# Nanobody mutations against a Chloroflexota diphosphokinase

The target was 2-amino-4-hydroxy-6-hydroxymethyldihydropteridine diphosphokinase from Chloroflexota.

Target sequence: MATIYISLGSNQGDLLYNLQRAKEVLQHRQWVVLDVCSPIYVSEPWGKINQPWFLNQVCRAQTELSPRALIRFFRAIEYDMGRRHDEEERWGPRIIDIDLLDYDGRVEKDHIVEVPHPRLHERRFVLVPLNDIAPDWRHPVLGKTAAELLAACPDTSKVHPL

Starting nanobody (VHH), numbered sequentially rather than by an antibody scheme: DVQLVESGGGVVQPGGSLRLSCVASGYPLELLDIGWYRQAPGKEREKVAHIDLGGSTKYADSAKGRFTISRDESKNTVYLQMNSLRPEDTAAYYCRADKFVGDAHYWGQGTLVTVSS

Here is the predicted structure of the unmutated complex.
Amino acid sequence: MATIYISLGSNQGDLLYNLQRAKEVLQHRQWVVLDVCSPIYVSEPWGKINQPWFLNQVCRAQTELSPRALIRFFRAIEYDMGRRHDEEERWGPRIIDIDLLDYDGRVEKDHIVEVPHPRLHERRFVLVPLNDIAPDWRHPVLGKTAAELLAACPDTSKVHPL
Amino acid sequence: DVQLVESGGGVVQPGGSLRLSCVASGYPLELLDIGWYRQAPGKEREKVAHIDLGGSTKYADSAKGRFTISRDESKNTVYLQMNSLRPEDTAAYYCRADKFVGDAHYWGQGTLVTVSS
Repeated sequence: MATIYISLGSNQGDLLYNLQRAKEVLQHRQWVVLDVCSPIYVSEPWGKINQPWFLNQVCRAQTELSPRALIRFFRAIEYDMGRRHDEEERWGPRIIDIDLLDYDGRVEKDHIVEVPHPRLHERRFVLVPLNDIAPDWRHPVLGKTAAELLAACPDTSKVHPL
Repeated sequence: DVQLVESGGGVVQPGGSLRLSCVASGYPLELLDIGWYRQAPGKEREKVAHIDLGGSTKYADSAKGRFTISRDESKNTVYLQMNSLRPEDTAAYYCRADKFVGDAHYWGQGTLVTVSS
């Protein structure tokens, strides 16, 4: 059983529904058990102009899946949710992003897995909700807490509670 | 939907080898839980080999050391390499895929393996 942190994001379709549905699917087979989630935040698109704003949320969870299996599970959820259309189109855009931020404090990088997430410390839309539920979480490479990372974050994107 | 088509079965003498293939379509293979099953005449269908999302493999005791499951994501194909075949390996071999979103399961039509002296 490993403690993990997950980032959820959506900017297409019914954003609240997408976040709620992703959390339901994540827990369906008990492979991931969410124990706390941040409030939902509205965030400015990072790096691109003329994109819809995101809803973002960070959750802490427990899992018995390996990091590689967990990443593949996230991709399967994203793939299947992106195929749902009210208009019955076979192929739809991806409507949910599910990212692994931390896996039990491990530092691993291969062709599939990279933990801790390589950019989490540069992203206010991750750090703000992460700070909400785990201000004392310590980055296993940088050695700083979530609160310290947020204070030092160079990202100036707007992030505020929904 | 997921479609699975097995191939590579045939007649082989004891001690021989066969390589079974299962080609998936309609879904990325790397996002499925894939296994090989077999059913001998008069017997229940049994799992022979399995490869999970993380790439970990498991084998039935009767298959360990002789069979190898692998996948090639570029060809959307799962393989079962069967070596040192025995008459008790005679069966119809089936590929099964499970989605992780929902409870959907998919079976191929099967490919027949006969091991006879």

All structures and binding effects described here were computed, and experiments would be needed to confirm them.

## CDR1 and the target's Y79 and D80

Round 1 tested Y27->E in CDR1, and computed binding went down sharply from that of the starting nanobody, the initial reference. The tyrosine had rested against the target's Y79 and D80 and formed a hydrogen bond to D80. With glutamate, the complex could not be modelled reliably. Removing the aromatic ring and placing a negative charge beside an aspartate were both plausible causes. The mutation was dropped.

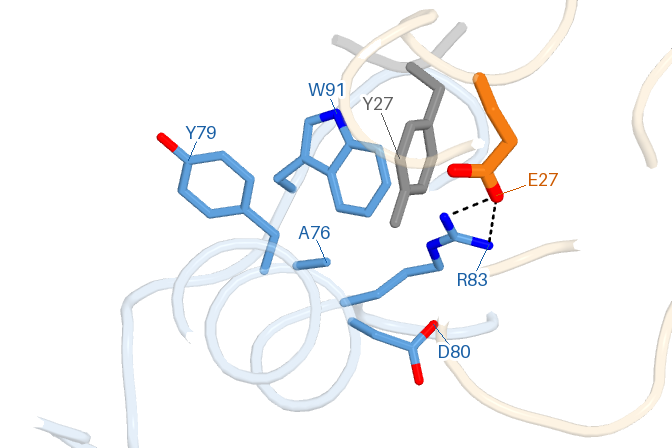
Y27->E near the target's Y79, D80 and R83, with the old side chain in gray, the new one in orange and target residues in blue. Each close-up shows one of several predicted models, with close polar atoms joined by dashes; the description keeps to bonds found in a majority of the models.

## CDR3 and neighbouring loops

In round 2, G102->I in CDR3 left predicted affinity essentially unchanged. The glycine's backbone hydrogen bond to the target's R29 disappeared, and isoleucine found no lasting partner. Nearby, the binder's F100 and D103 picked up R29, through packing and a salt bridge respectively, and V101 reached the target's A76. These gains may have offset the loss. The reference stayed the same.

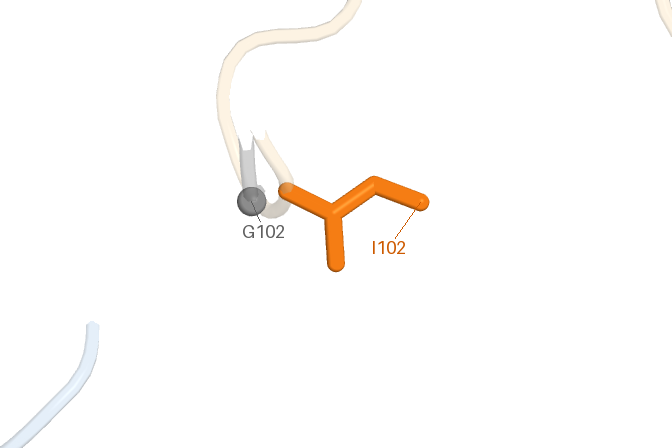
G102->I, with no target residue close enough to be drawn.

Round 3 combined E30->F and I34->M in CDR1 with K99->N in CDR3, giving a much poorer predicted binder. In the reference, E30 lay against the target's R72, K99 made a backbone hydrogen bond to the target's R29, and I34 had no consistent target contact. The mutant had no dependable placement on the target, so its contacts could not be examined. Two charged side chains had been removed together, and no single mutation could be blamed. All three were discarded.

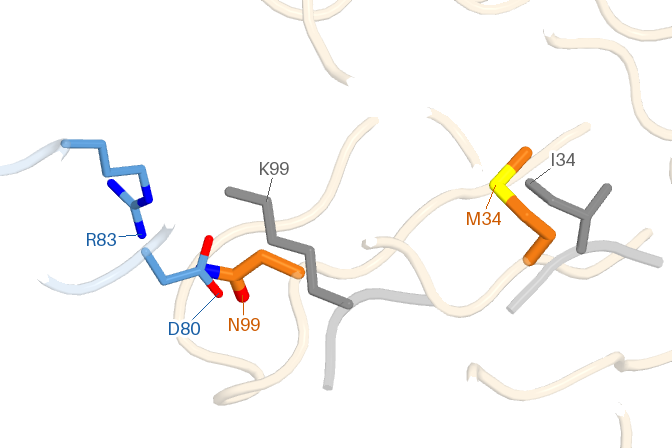
K99->N and I34->M, shown with the target's D80 and R83.

Round 4 brought together Y27->G, L53->F in CDR2 and K99->M, a set predicted to diminish binding severely. Again the binding geometry was too uncertain to interpret. Glycine removed the side chain that had engaged the target's Y79 and D80. Phenylalanine added bulk where leucine had fitted against the target's A69, R72 and F73, and methionine kept much of lysine's length without its charge. Any of these could have contributed, and none was kept.

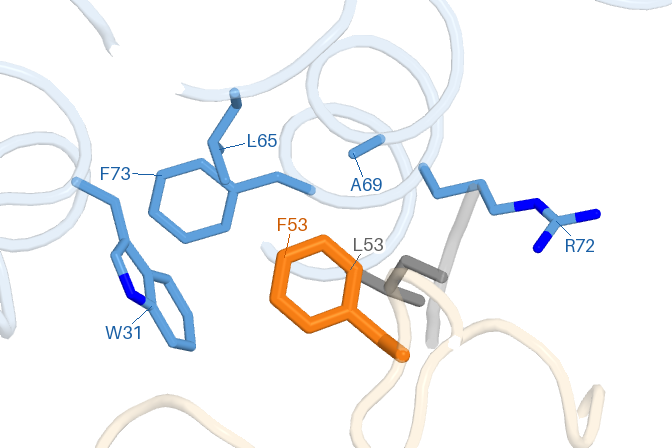
L53->F among the target's W31, L65, A69, R72 and F73.

With K99->Y alone in round 5, predicted affinity decreased steeply. Tyrosine formed a hydrogen bond to the target's R83 in place of the backbone bond to R29, and the binder's D103 gained a salt bridge with R29. The new polar contacts did not account for such a drop. Asparagine, methionine and tyrosine all lacked lysine's positive charge, which suggested that charge mattered here, near the target's D80, although only tyrosine had been tested by itself. The reference retained K99.

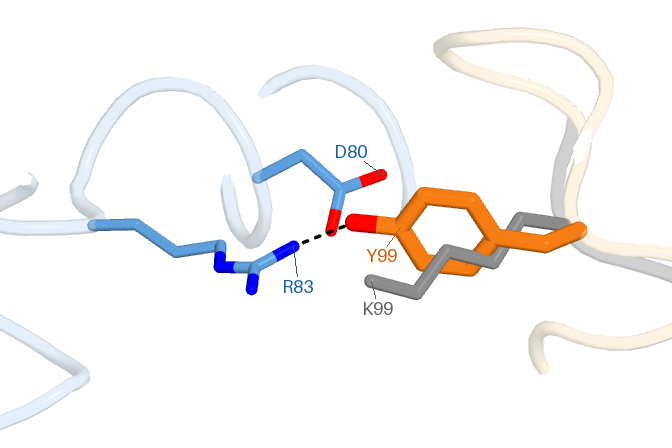
K99->Y with the target's D80 and R83.

## CDR1 and the target's R72

Round 6 made the single mutation E30->Y, which was predicted to be damaging. Tyrosine lay against the target's R72 just as glutamate had, so the contacts gave no clear explanation. An acidic side chain may suit the neighbourhood of this arginine better than an aromatic one, even without a defined salt bridge. That reading was also compatible with the phenylalanine in round 3. E30 was left in place.

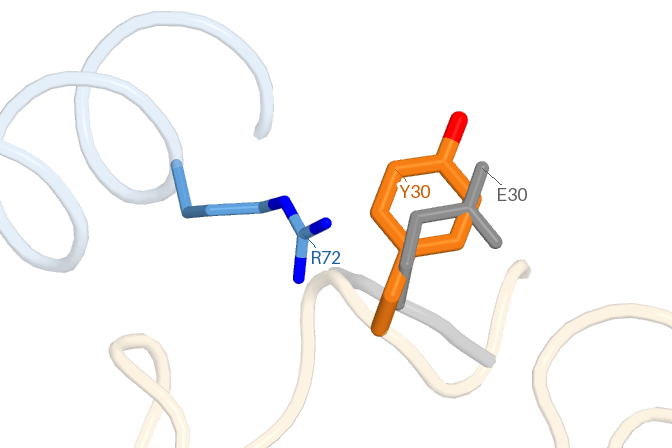
E30->Y beside the target's R72.

## CDR3 and the target's R29, W31 and D80

Round 7 joined D33->I in CDR1 with K99->R and G102->I, and computed binding went up. R99 formed a salt bridge with the target's D80, while positions 99 and 102 both gave up their backbone hydrogen bonds to the target's R29. The binder's F100 took over such a bond, and both F100 and V101 gained contact with the target's A76. I33 grazed the target's W31, where aspartate had had no regular partner, and I102 came only lightly against D80.

Arginine preserved the positive charge at 99 and offered a broad guanidinium group for pairing with a carboxylate, making it an attractive explanation. However, G102->I had been neutral alone and the other two mutations were never separated, so the gain belonged to the set. The triple mutant became the reference.

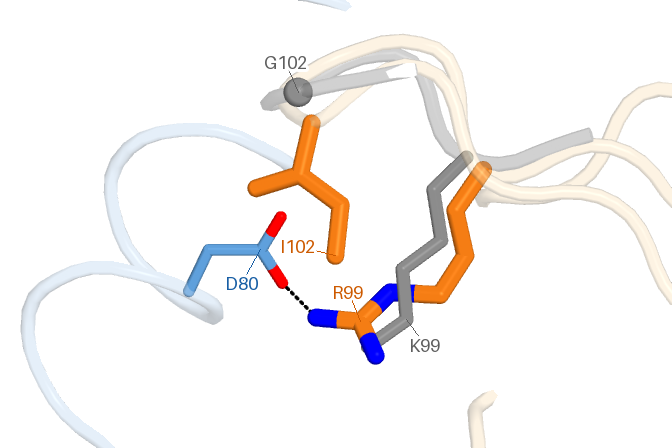
K99->R and G102->I near the target's D80.

In round 8, H105->D in CDR3 was predicted to boost binding further. Neither histidine nor aspartate held a steady contact with the target, so the effect appeared indirect. The binder's D98 gained a salt bridge with the target's R29, and I33 settled more fully against the target's W31, while F100 lost its backbone hydrogen bond to R29. The added negative charge may have shifted the loop or suited the arginine-rich target surface. D105 was carried forward in the new reference.

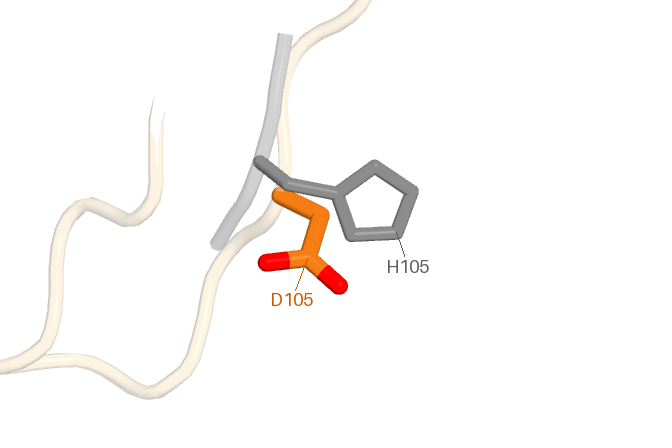
H105->D, with no target residue near enough to appear.

Round 9 introduced D103->P, and predicted affinity decreased greatly. In the current reference, this CDR3 aspartate formed a salt bridge with the target's R29 and both touched and hydrogen-bonded to the target's H28. Proline kept only a glancing contact with R29, and new packing between the binder's F100 and R29 did not compensate. Losing the carboxylate was a likely cause, possibly compounded by proline's restriction of the backbone. The mutation was rejected.

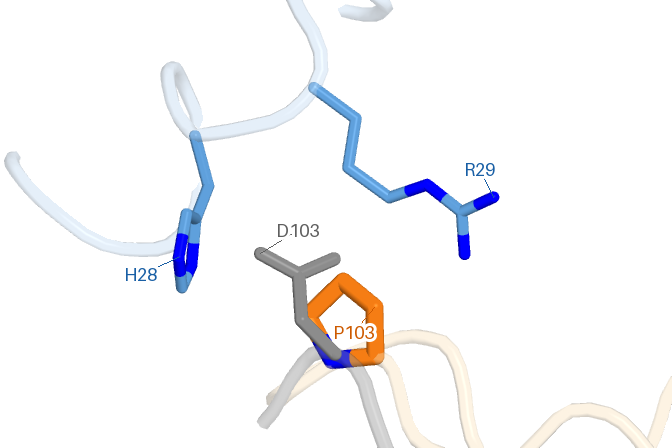
D103->P next to the target's H28 and R29.

## CDR1, CDR2 and the helical face

Round 10 combined L31->I in CDR1 with L53->F and G54->D in CDR2, and the result was a far poorer predicted binder. Isoleucine, which branches closer to the backbone than leucine, kept the target's A76 and Y79 but lost R75. F53 retained the target's A69, reached W31 and L65, and made a backbone hydrogen bond to R72, but gave up leucine's packing with R72 and F73. D54 stayed at the fringe, skimming the target's S66, R68 and A69 as glycine had, along with R72.

The binder's I33 also lost its packing with the target's W31, perhaps displaced by the new ring. The pattern suggested a disturbed hydrophobic fit without identifying one culprit, and the reference was unchanged.

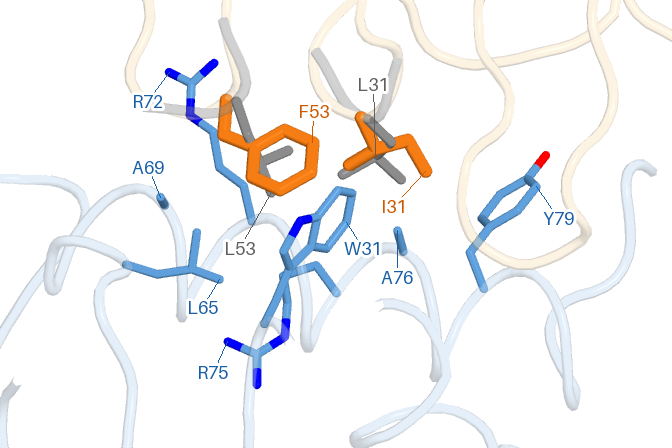
L53->F and L31->I with target residues including W31, A69, R72, R75, A76 and Y79.

## CDR3 and the target's I77

V101->L, in round 11, was predicted to be tolerated, with no clear change in binding. Leucine preserved valine's contacts with the target's A76, I77 and D80 and extended to F73. This largely hydrophobic patch seemed to have room for either aliphatic side chain, but the extra reach brought no evident benefit. Valine remained in the reference.

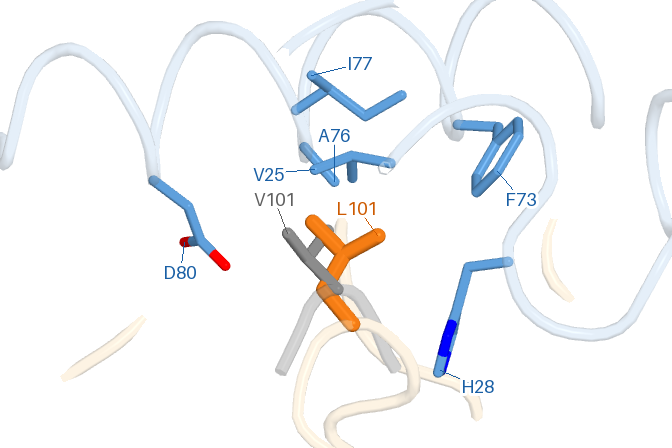
V101->L against the target's F73, A76, I77 and D80.

## CDR1 and the target's R83

Round 12 tested G26->D in CDR1, and computed binding held about level. Glycine had only brushed the target's Y79, whereas the aspartate variant made a backbone hydrogen bond to the target's R83. No salt bridge formed, and a hydrogen bond at the rim, probably in competition with water, may have been worth little. The mutation was not adopted.

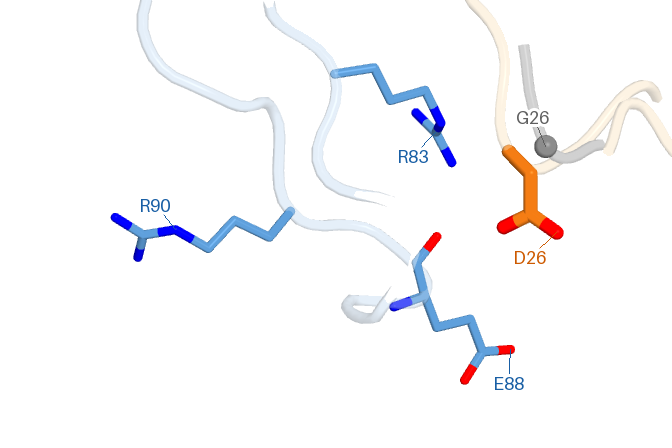
G26->D near the target's R83, E88 and R90.

In round 13, Y27->R, L31->F and D103->F together were predicted to diminish binding. R27 formed a salt bridge with the target's D80, but lost tyrosine's packing with Y79 and sat close to the like-charged R83. F31 touched the same target residues as leucine: R75, A76 and Y79. F103 leaned on the target's R29 without the former salt bridge or the contacts with H28.

Elsewhere, the binder's L53 shifted from the target's R72 and F73 toward L65, I33 lost its packing with W31, and F100 regained its backbone hydrogen bond to R29. The losses at 27 and 103 echoed earlier rounds, though their individual costs were unresolved. The set was discarded.

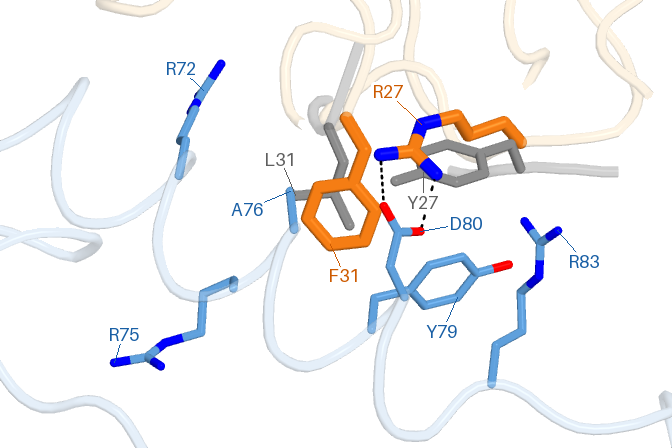
L31->F and Y27->R with the target's R72, R75, A76, Y79, D80 and R83.

## CDR3 and the target's W31 and F73

Round 14 made the mutation F100->V, and predicted affinity increased. Valine kept phenylalanine's contacts with the target's W31 and F73, gave up A76, and restored the backbone hydrogen bond to the target's R29. The binder's D103 also packed against R29, in addition to its salt bridge. The smaller side chain may have let CDR3 sit closer to the arginine while still covering the aromatic patch. This variant became the reference.

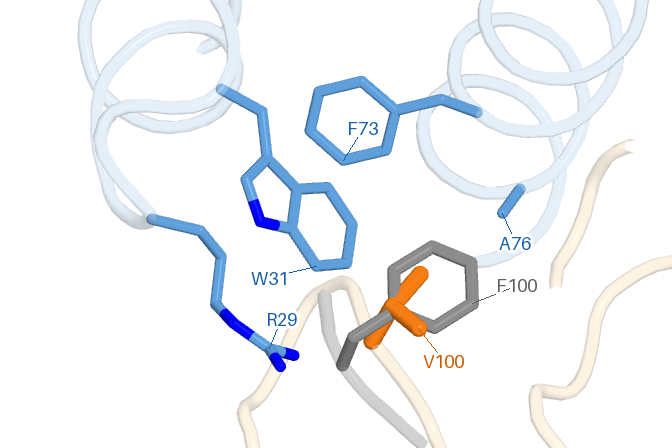
F100->V among the target's R29, W31, F73 and A76.

## CDR1 and the target's D80

With Y27->F in round 15, computed binding went down. Phenylalanine still rested against the target's Y79 and D80, but without the hydroxyl, the hydrogen bond to D80 was gone. The binder's D103 also lost its packing with the target's R29. Because the ring was preserved, the comparison suggested that the hydroxyl itself contributed, consistent with every other replacement of Y27. Tyrosine was retained.

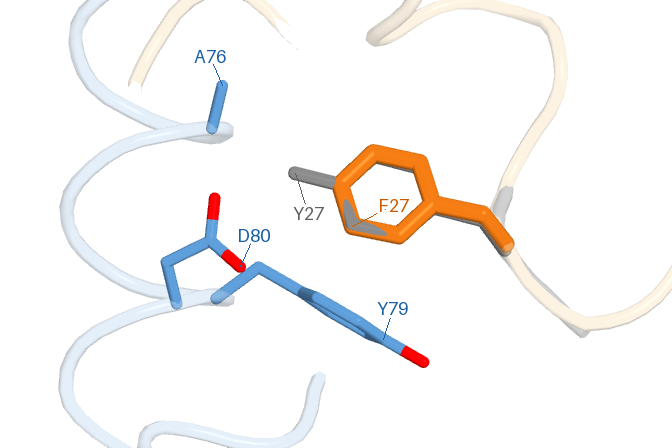
Y27->F beside the target's A76, Y79 and D80.

## The resulting complex

The best design was the reference from round 14, carrying D33->I, K99->R, F100->V, G102->I and H105->D. It was a much better predicted binder than the starting nanobody, and its interface was modelled with confidence.

Final sequence: DVQLVESGGGVVQPGGSLRLSCVASGYPLELLIIGWYRQAPGKEREKVAHIDLGGSTKYADSAKGRFTISRDESKNTVYLQMNSLRPEDTAAYYCRADRVVIDADYWGQGTLVTVSS

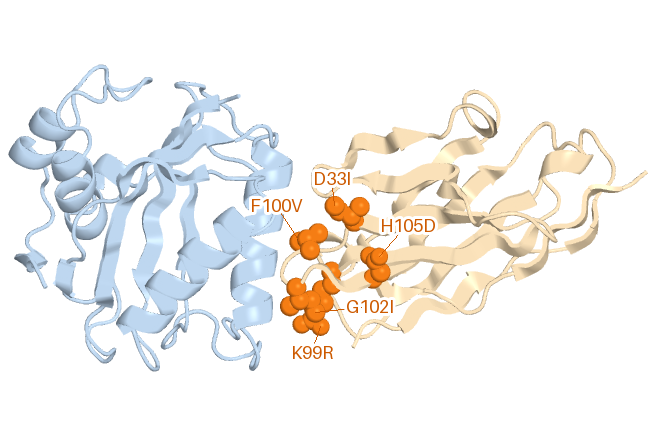
The whole final complex, with the target in pale blue, the binder in pale orange and side chains that differ from the start as orange spheres.

## What the target favors in a binder

The predictions favored aliphatic side chains over the target's helical face and the adjoining W31. The binder's L31 covered R72, R75, A76 and Y79, while L53 covered A69, R72 and F73. I33 met W31, V100 met W31 and F73, and V101 lay against A76, I77 and D80. Valine was preferred to phenylalanine at 100, and leucine did as well as valine at 101. Phenylalanine at 31 or 53 appeared only in unfavorable combinations, which argued for caution with added bulk.

Around this core, the predictions favored specific polar partners. The target's D80 took a hydrogen bond from Y27 and a salt bridge from R99, with Y27 and P28 also lying against the target's Y79. The target's R29 paired with the binder's D98 and D103 and with the backbone of V100. The target's R72 was flanked by the binder's E30 and framework E73, which formed a salt bridge with it, although the like-charged framework R71 was also close. Aspartate at 105 helped without a steady contact of its own.

The changes to avoid, on these predictions, were replacing tyrosine at 27, removing the positive charge at 99, and exchanging the acidic residues at 30 and 103 for aromatic residues or, at 103, proline. Extra contacts alone, as at 26 and 101, did not raise computed binding.